Student: The target is a porin domain-containing protein from the Solemya velum gill symbiont.

Target sequence: MGDGDDKLLVTAGYTMNNVTVAGLYQEYEDDKTALLSVGVAMGNNNFVVKYGQTDWRDGYPTSTVWGIGAEHKLSKRSTAYIGYATSDDMYDDGKSTFSAGMIHNF

Starting nanobody, numbered sequentially along the chain: EVQLVESGGGLVQPGGSLRLSCAASGVTSSPILMGWFRQAPGKGREFVATHLSLYSRDRTNYADSVKGRFTISRDNAGNSVYLQMNSLRAEDTAVYYCLFILDSFSARDILKSYWGQGTQVTVSS

Here is the predicted structure of the unmutated complex.
């Protein structure tokens, strides 16, 4: 029931075998944000997809975001990654981000 | 390992100001959400402010009890969050905790929440 006092943040995650599912839900004064991410590990590779959506108060257009990513273990200490995400904001102000890099653990 | 360190707490008189800082180390991805929560003695942990970086424009949200007095902000490098607290009142006395939610390309670390150990804020005459 929307009495104008709903403020909530919940996160949860679950891993079974090689699949991880994680979610975020935030509610703030009728703004409702949900984000879902799914990851799959396959040998030296990890793949992630994510999707998020916010329903804004006062009937503004819904904002969305989605993305995909992958990482590859080059060695026990080095991992390469690549990712792409794109969003569509309520102000027609969409954004796309491309990322690539390497993580090294000593 | 991601670690969060809060600072800036202390004792202040009513009407005074404090600025809390929270710095993350060990991060390999950008936070999608940063926030501040507080817990007064004998009460549950209470939302104070969040900063959401999910879309093209960031969004800030505040608890009604702090609107107009507190401001959340972030470092453009992305690993620190701040809470400027003005016009402090006795009821703002609590341990303040920062929260980071990170998104990563590792399947086992997606949408992970990290909490700091807390910093005490005491508002007393």

All structures and outcomes here are computed, and none comes from a binding measurement.

What does Y55N do in the nanobody's CDR2?

Tutor: It is predicted to be deleterious. Tyrosine hydrogen-bonds to target T54 and lies against W56, S63, T64, V65 and D89. Asparagine keeps only a bond to T54 and contact with S63, so it is probably too small for this patch.

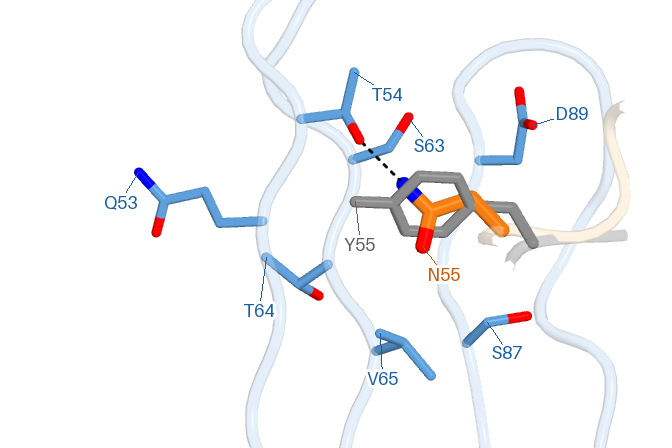
Y55N near target T54, S63 and V65, with the old side chain gray, the new one orange and target residues blue. Each close-up shows one of several predicted models, with close polar atoms joined by dashes; only those that persist from model to model count as bonds in the text.

Student: And L111F, in CDR3?

Tutor: The mutant is far inferior by the score. Leucine nestles against target A22, G23, L35 and S37, whereas phenylalanine yields no reliable model of the complex. The ring may be too bulky.

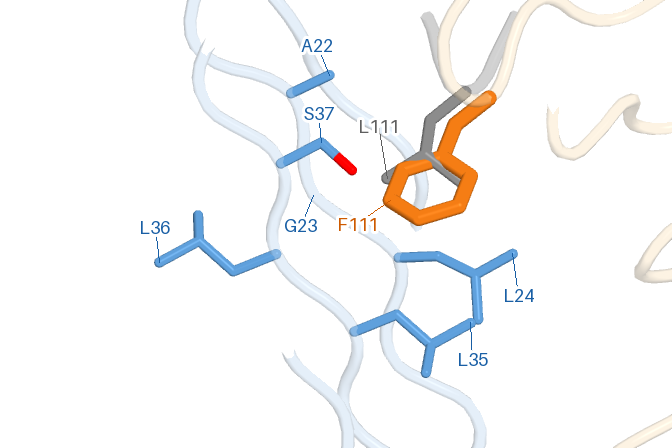
L111F with target A22, G23, L35 and S37.

Student: What about its neighbor, I110L?

Tutor: The modelled interaction gets stronger, and this mutant becomes the parent sequence. Leucine keeps isoleucine's contacts with target S37 and V48 and adds T20 and V38. Moving the branch farther from the backbone seems to improve the fit.

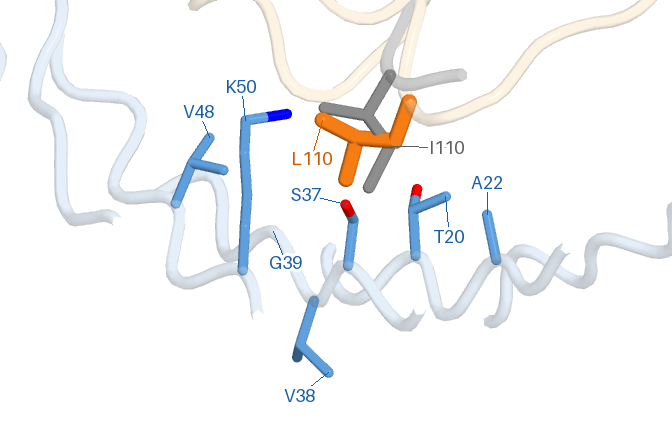
I110L with target T20, S37, V38 and V48.

Student: How does L111D fare?

Tutor: It is predicted to be strongly deleterious. Leucine covers a largely nonpolar patch, including target A22, L24 and L35, while aspartate leaves the binding mode uncertain. Burying a charge there is probably costly.

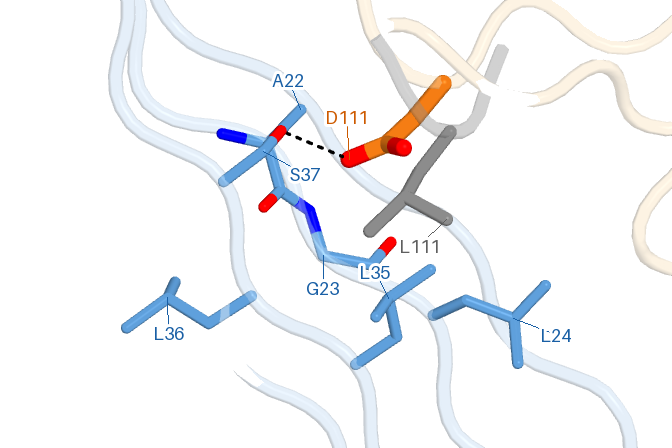
L111D with target A22, L24 and L35.

Student: What happens with R59F in CDR2?

Tutor: It is predicted to be neutral, so the parent sequence stays. Arginine forms a salt bridge with target D31 but sits near the target's positive R57. Phenylalanine loses both, keeps contact with target W56 and adds M90. The gains and losses may cancel.

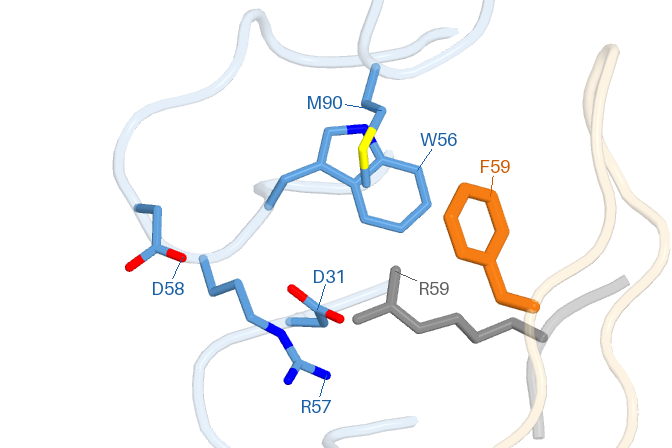
R59F with target D31, W56, R57 and M90.

Student: And L111F, now with L110 beside it?

Tutor: The modelled interaction gets much weaker. The ring touches target A22, G23, L24 and L35 but loses leucine's contacts with L36 and S37. The binder's S113 also loses its hydrogen bond to target T11, suggesting that the bulk displaces the loop.

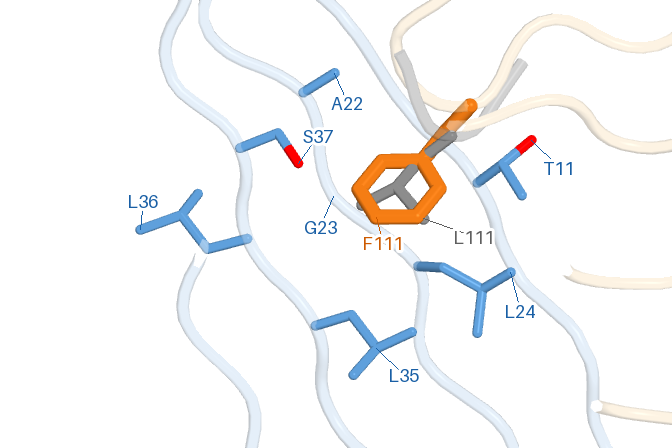
L111F with target T11, A22, L24, L35 and S37.

Student: What does F105E do in CDR3?

Tutor: This mutant is inferior by the score. Phenylalanine rests on target G83, while glutamate touches Y81 instead, and the binder's S104 loses its backbone bond to target K50. Glycine leaves a flat surface that likely suits a ring better than a charge.

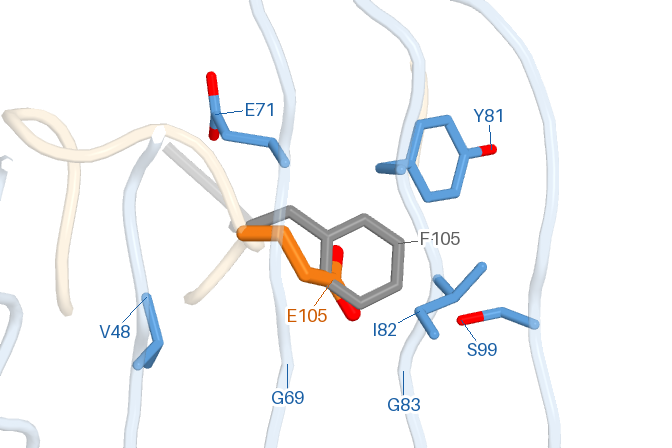
F105E with target Y81 and G83.

Student: What about I101F and L110P together, both in CDR3?

Tutor: The pair is predicted to be highly deleterious. I101 contacts target L9 and L24, and L110 contacts T20, S37, V38 and V48, but the mutant has no dependable placement. Added bulk or proline's constrained backbone could be responsible; this mutant cannot separate them.

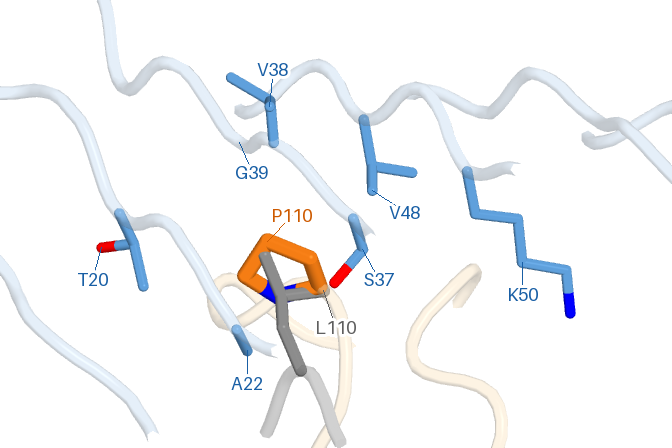
L110P with target T20, S37, V38 and V48.

Student: And L54I in CDR2?

Tutor: It is superior by the score and becomes the parent sequence. Isoleucine keeps leucine's contact with target L35 but loses V65, which hardly explains a gain. The benefit may arise elsewhere: binder T28 now hydrogen-bonds to target Y81, binder S104 touches that ring, and binder R57 pairs with target D93.

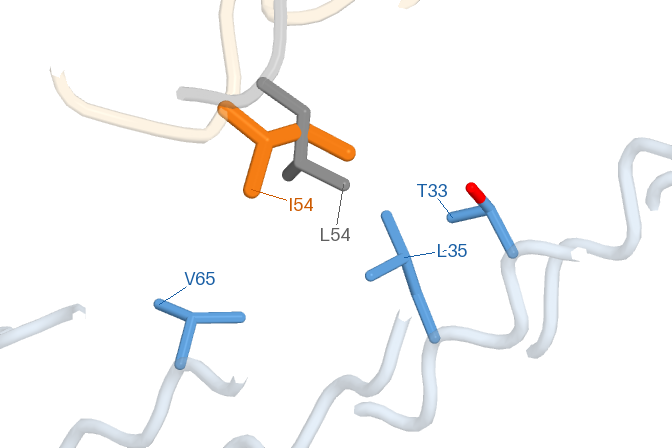
L54I with target L35 and V65.

Student: How does S104R in CDR3 turn out?

Tutor: The modelled interaction becomes far weaker. Serine touches target Y81 and bonds through its backbone to K50, whereas arginine only grazes target V48 and I103. The binder's F105 also loses target G67 and I68. A long, positive side chain near that lysine probably unsettles the loop.

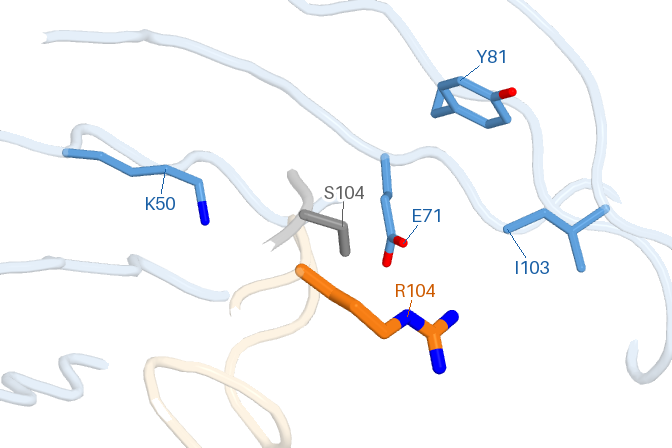
S104R with target K50, Y81 and I103.

Student: What about R108Y, farther along that loop?

Tutor: The prediction is deleterious. Arginine leans on target I103, while tyrosine finds no lasting partner, and binder S104 and S106 both lose target Y81. Arginine's flexible chain may fit where a rigid ring cannot.

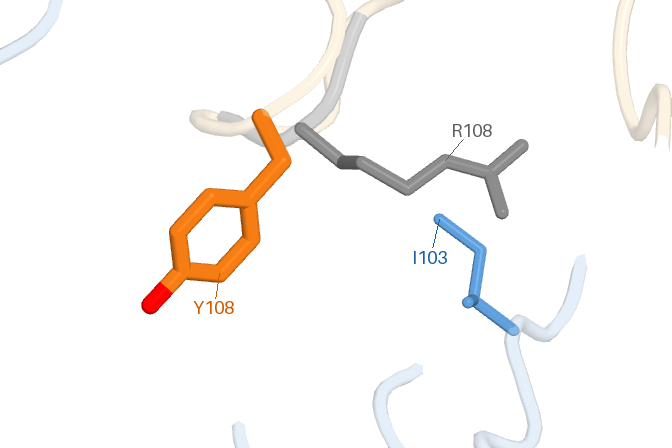
R108Y with target I103.

Student: And I101F alone?

Tutor: It is far inferior by the score. Phenylalanine keeps target L24 but exchanges L9 for T11, and binder S104 and F105 lose contacts too. The ring may shift CDR3. This mutation is therefore damaging even without proline at 110.

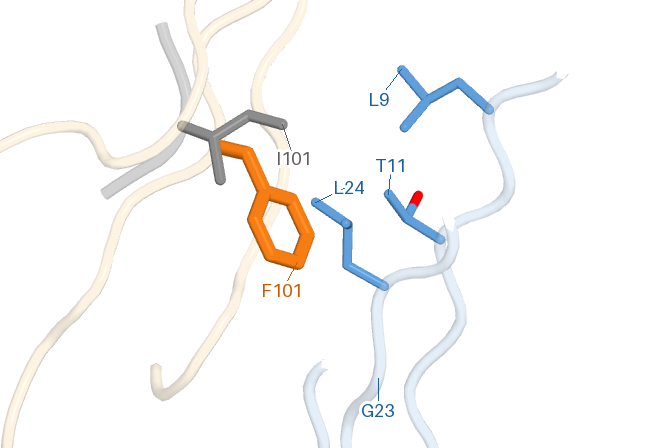
I101F with target L9, T11 and L24.

Student: What does Y55Q do?

Tutor: The modelled interaction weakens. Glutamine touches target S63 and V65 and bonds to the T64 backbone, but gives up tyrosine's contacts with T54, W56 and D89. As with asparagine, an amide apparently cannot replace a broad ring tipped with a hydroxyl.

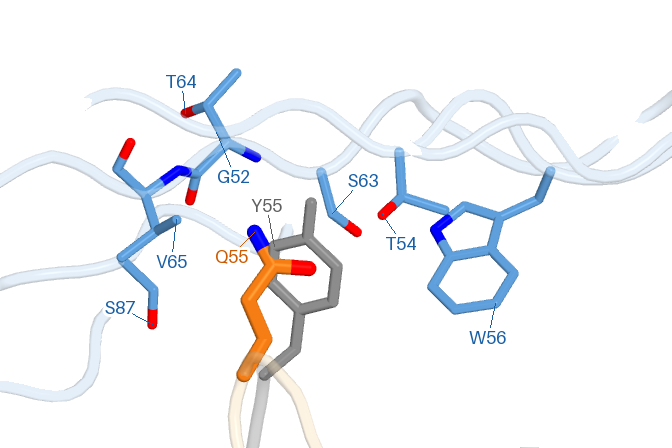
Y55Q with target T54, W56, T64 and V65.

Student: How about R57I in CDR2 combined with L110N?

Tutor: This mutant is inferior by the score. Isoleucine touches target W56 in place of arginine's contact with Y91 and salt bridge to D93. Asparagine trades leucine's packing for hydrogen bonds to target S37 and K50, and binder Y55 loses its bonds to target T54. The new polar contacts seem insufficient compensation, though neither mutation can be blamed individually.

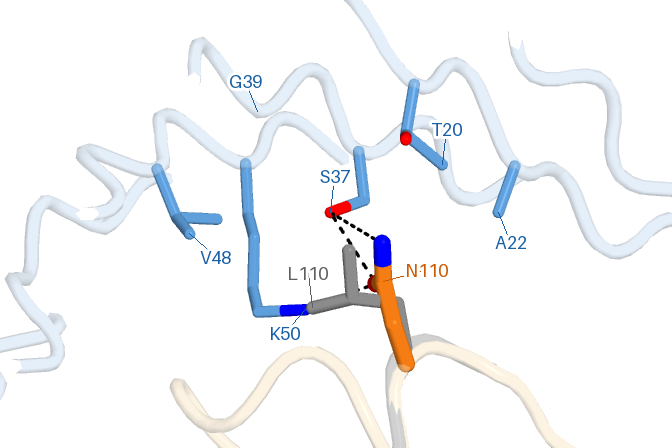
L110N with target T20, S37, V48 and K50.

Student: And D58S in CDR2 with L110P?

Tutor: Together they are predicted to be strongly deleterious. Neither residue at binder position 58 makes a persistent target contact. Proline keeps target T20 and S37 but loses V48, and binder D103 loses its bond to target S37. Proline is the likelier culprit, but it never appears alone.

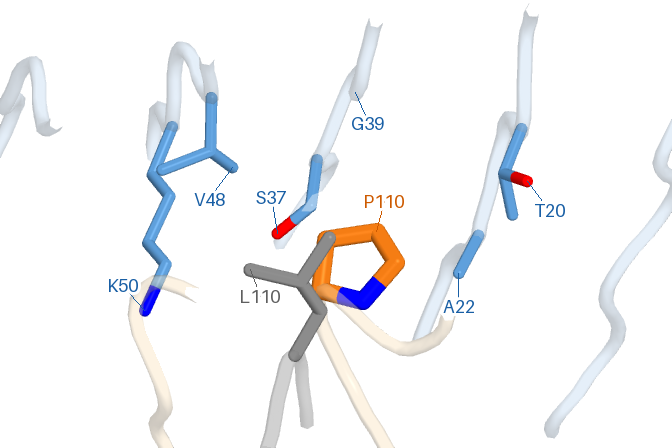
L110P with target T20, S37 and V48.

Student: What happens with F105R?

Tutor: The modelled interaction gets much weaker. In this parent sequence, phenylalanine spreads over a broad patch including target V48, K50, G67, G69 and G83. Arginine hydrogen-bonds to target S99 but otherwise retains only Y81 and G83. With glutamate also unfavorable, the site seems to prefer an uncharged ring.

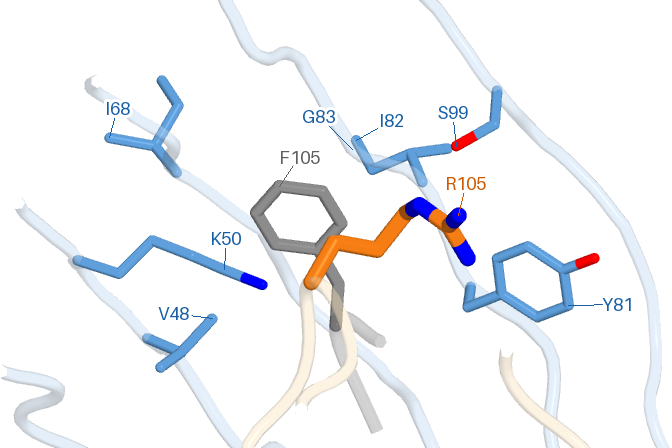
F105R with target V48, K50, Y81, G83 and S99.

Student: What about L52E and I54F together in CDR2?

Tutor: The pair is predicted to be beneficial and is carried forward. L52 only brushes target Q26 and T33, whereas glutamate forms a salt bridge with K7 and a hydrogen bond to Q26. Phenylalanine keeps target L35 and adds Q26 and T33. Meanwhile, binder D64 loses its own bridge to target K7. Charge pairing and wider packing may both help, but their shares are unresolved.

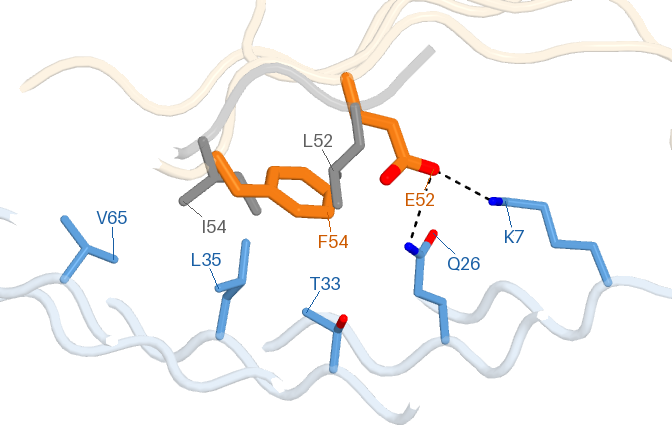
L52E and I54F with target K7, Q26, T33 and L35.

Student: Which design is best overall?

Tutor: That last mutant, which carries L52E, L54F and I110L relative to the start. It is far superior to the starting nanobody by the score, and its interface is predicted with confidence.

Final sequence: EVQLVESGGGLVQPGGSLRLSCAASGVTSSPILMGWFRQAPGKGREFVATHESFYSRDRTNYADSVKGRFTISRDNAGNSVYLQMNSLRAEDTAVYYCLFILDSFSARDLLKSYWGQGTQVTVSS

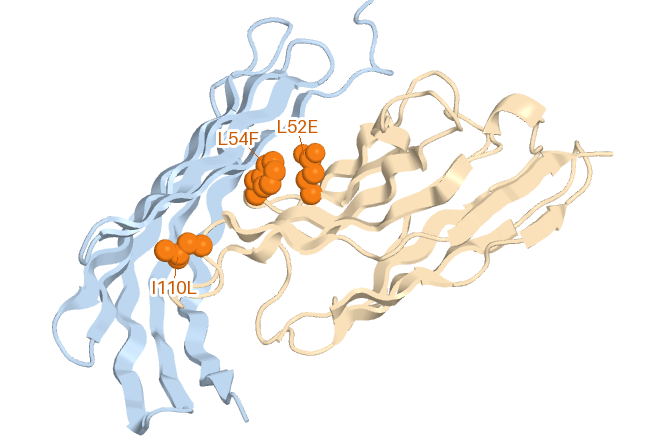
The final complex, with the target pale blue, the binder pale orange and side chains that differ from the start as orange spheres.

Student: So what does this target want from a binder?

Tutor: The predictions favor nonpolar side chains of the right shape in CDR3: I101 against target L9 and L24, L110 against S37 and V48, L111 over A22, L24 and L35, and F105 on the target's glycine-rich patch. They also favor a small S104 near target K50 and a flexible R108 beside target I103.

In CDR2, they favor Y55 for both packing and hydrogen bonding around target T54, and E52 with F54, as a pair, near target K7, Q26 and L35. Binder position 59 accepts either arginine or phenylalanine.

They disfavor phenylalanine at 101 or 111, aspartate at 111, either charge at 105, amides at 55, arginine at 104 and tyrosine at 108. Proline or asparagine at 110 and isoleucine at 57 are also suspect, though they appear only in combined mutants.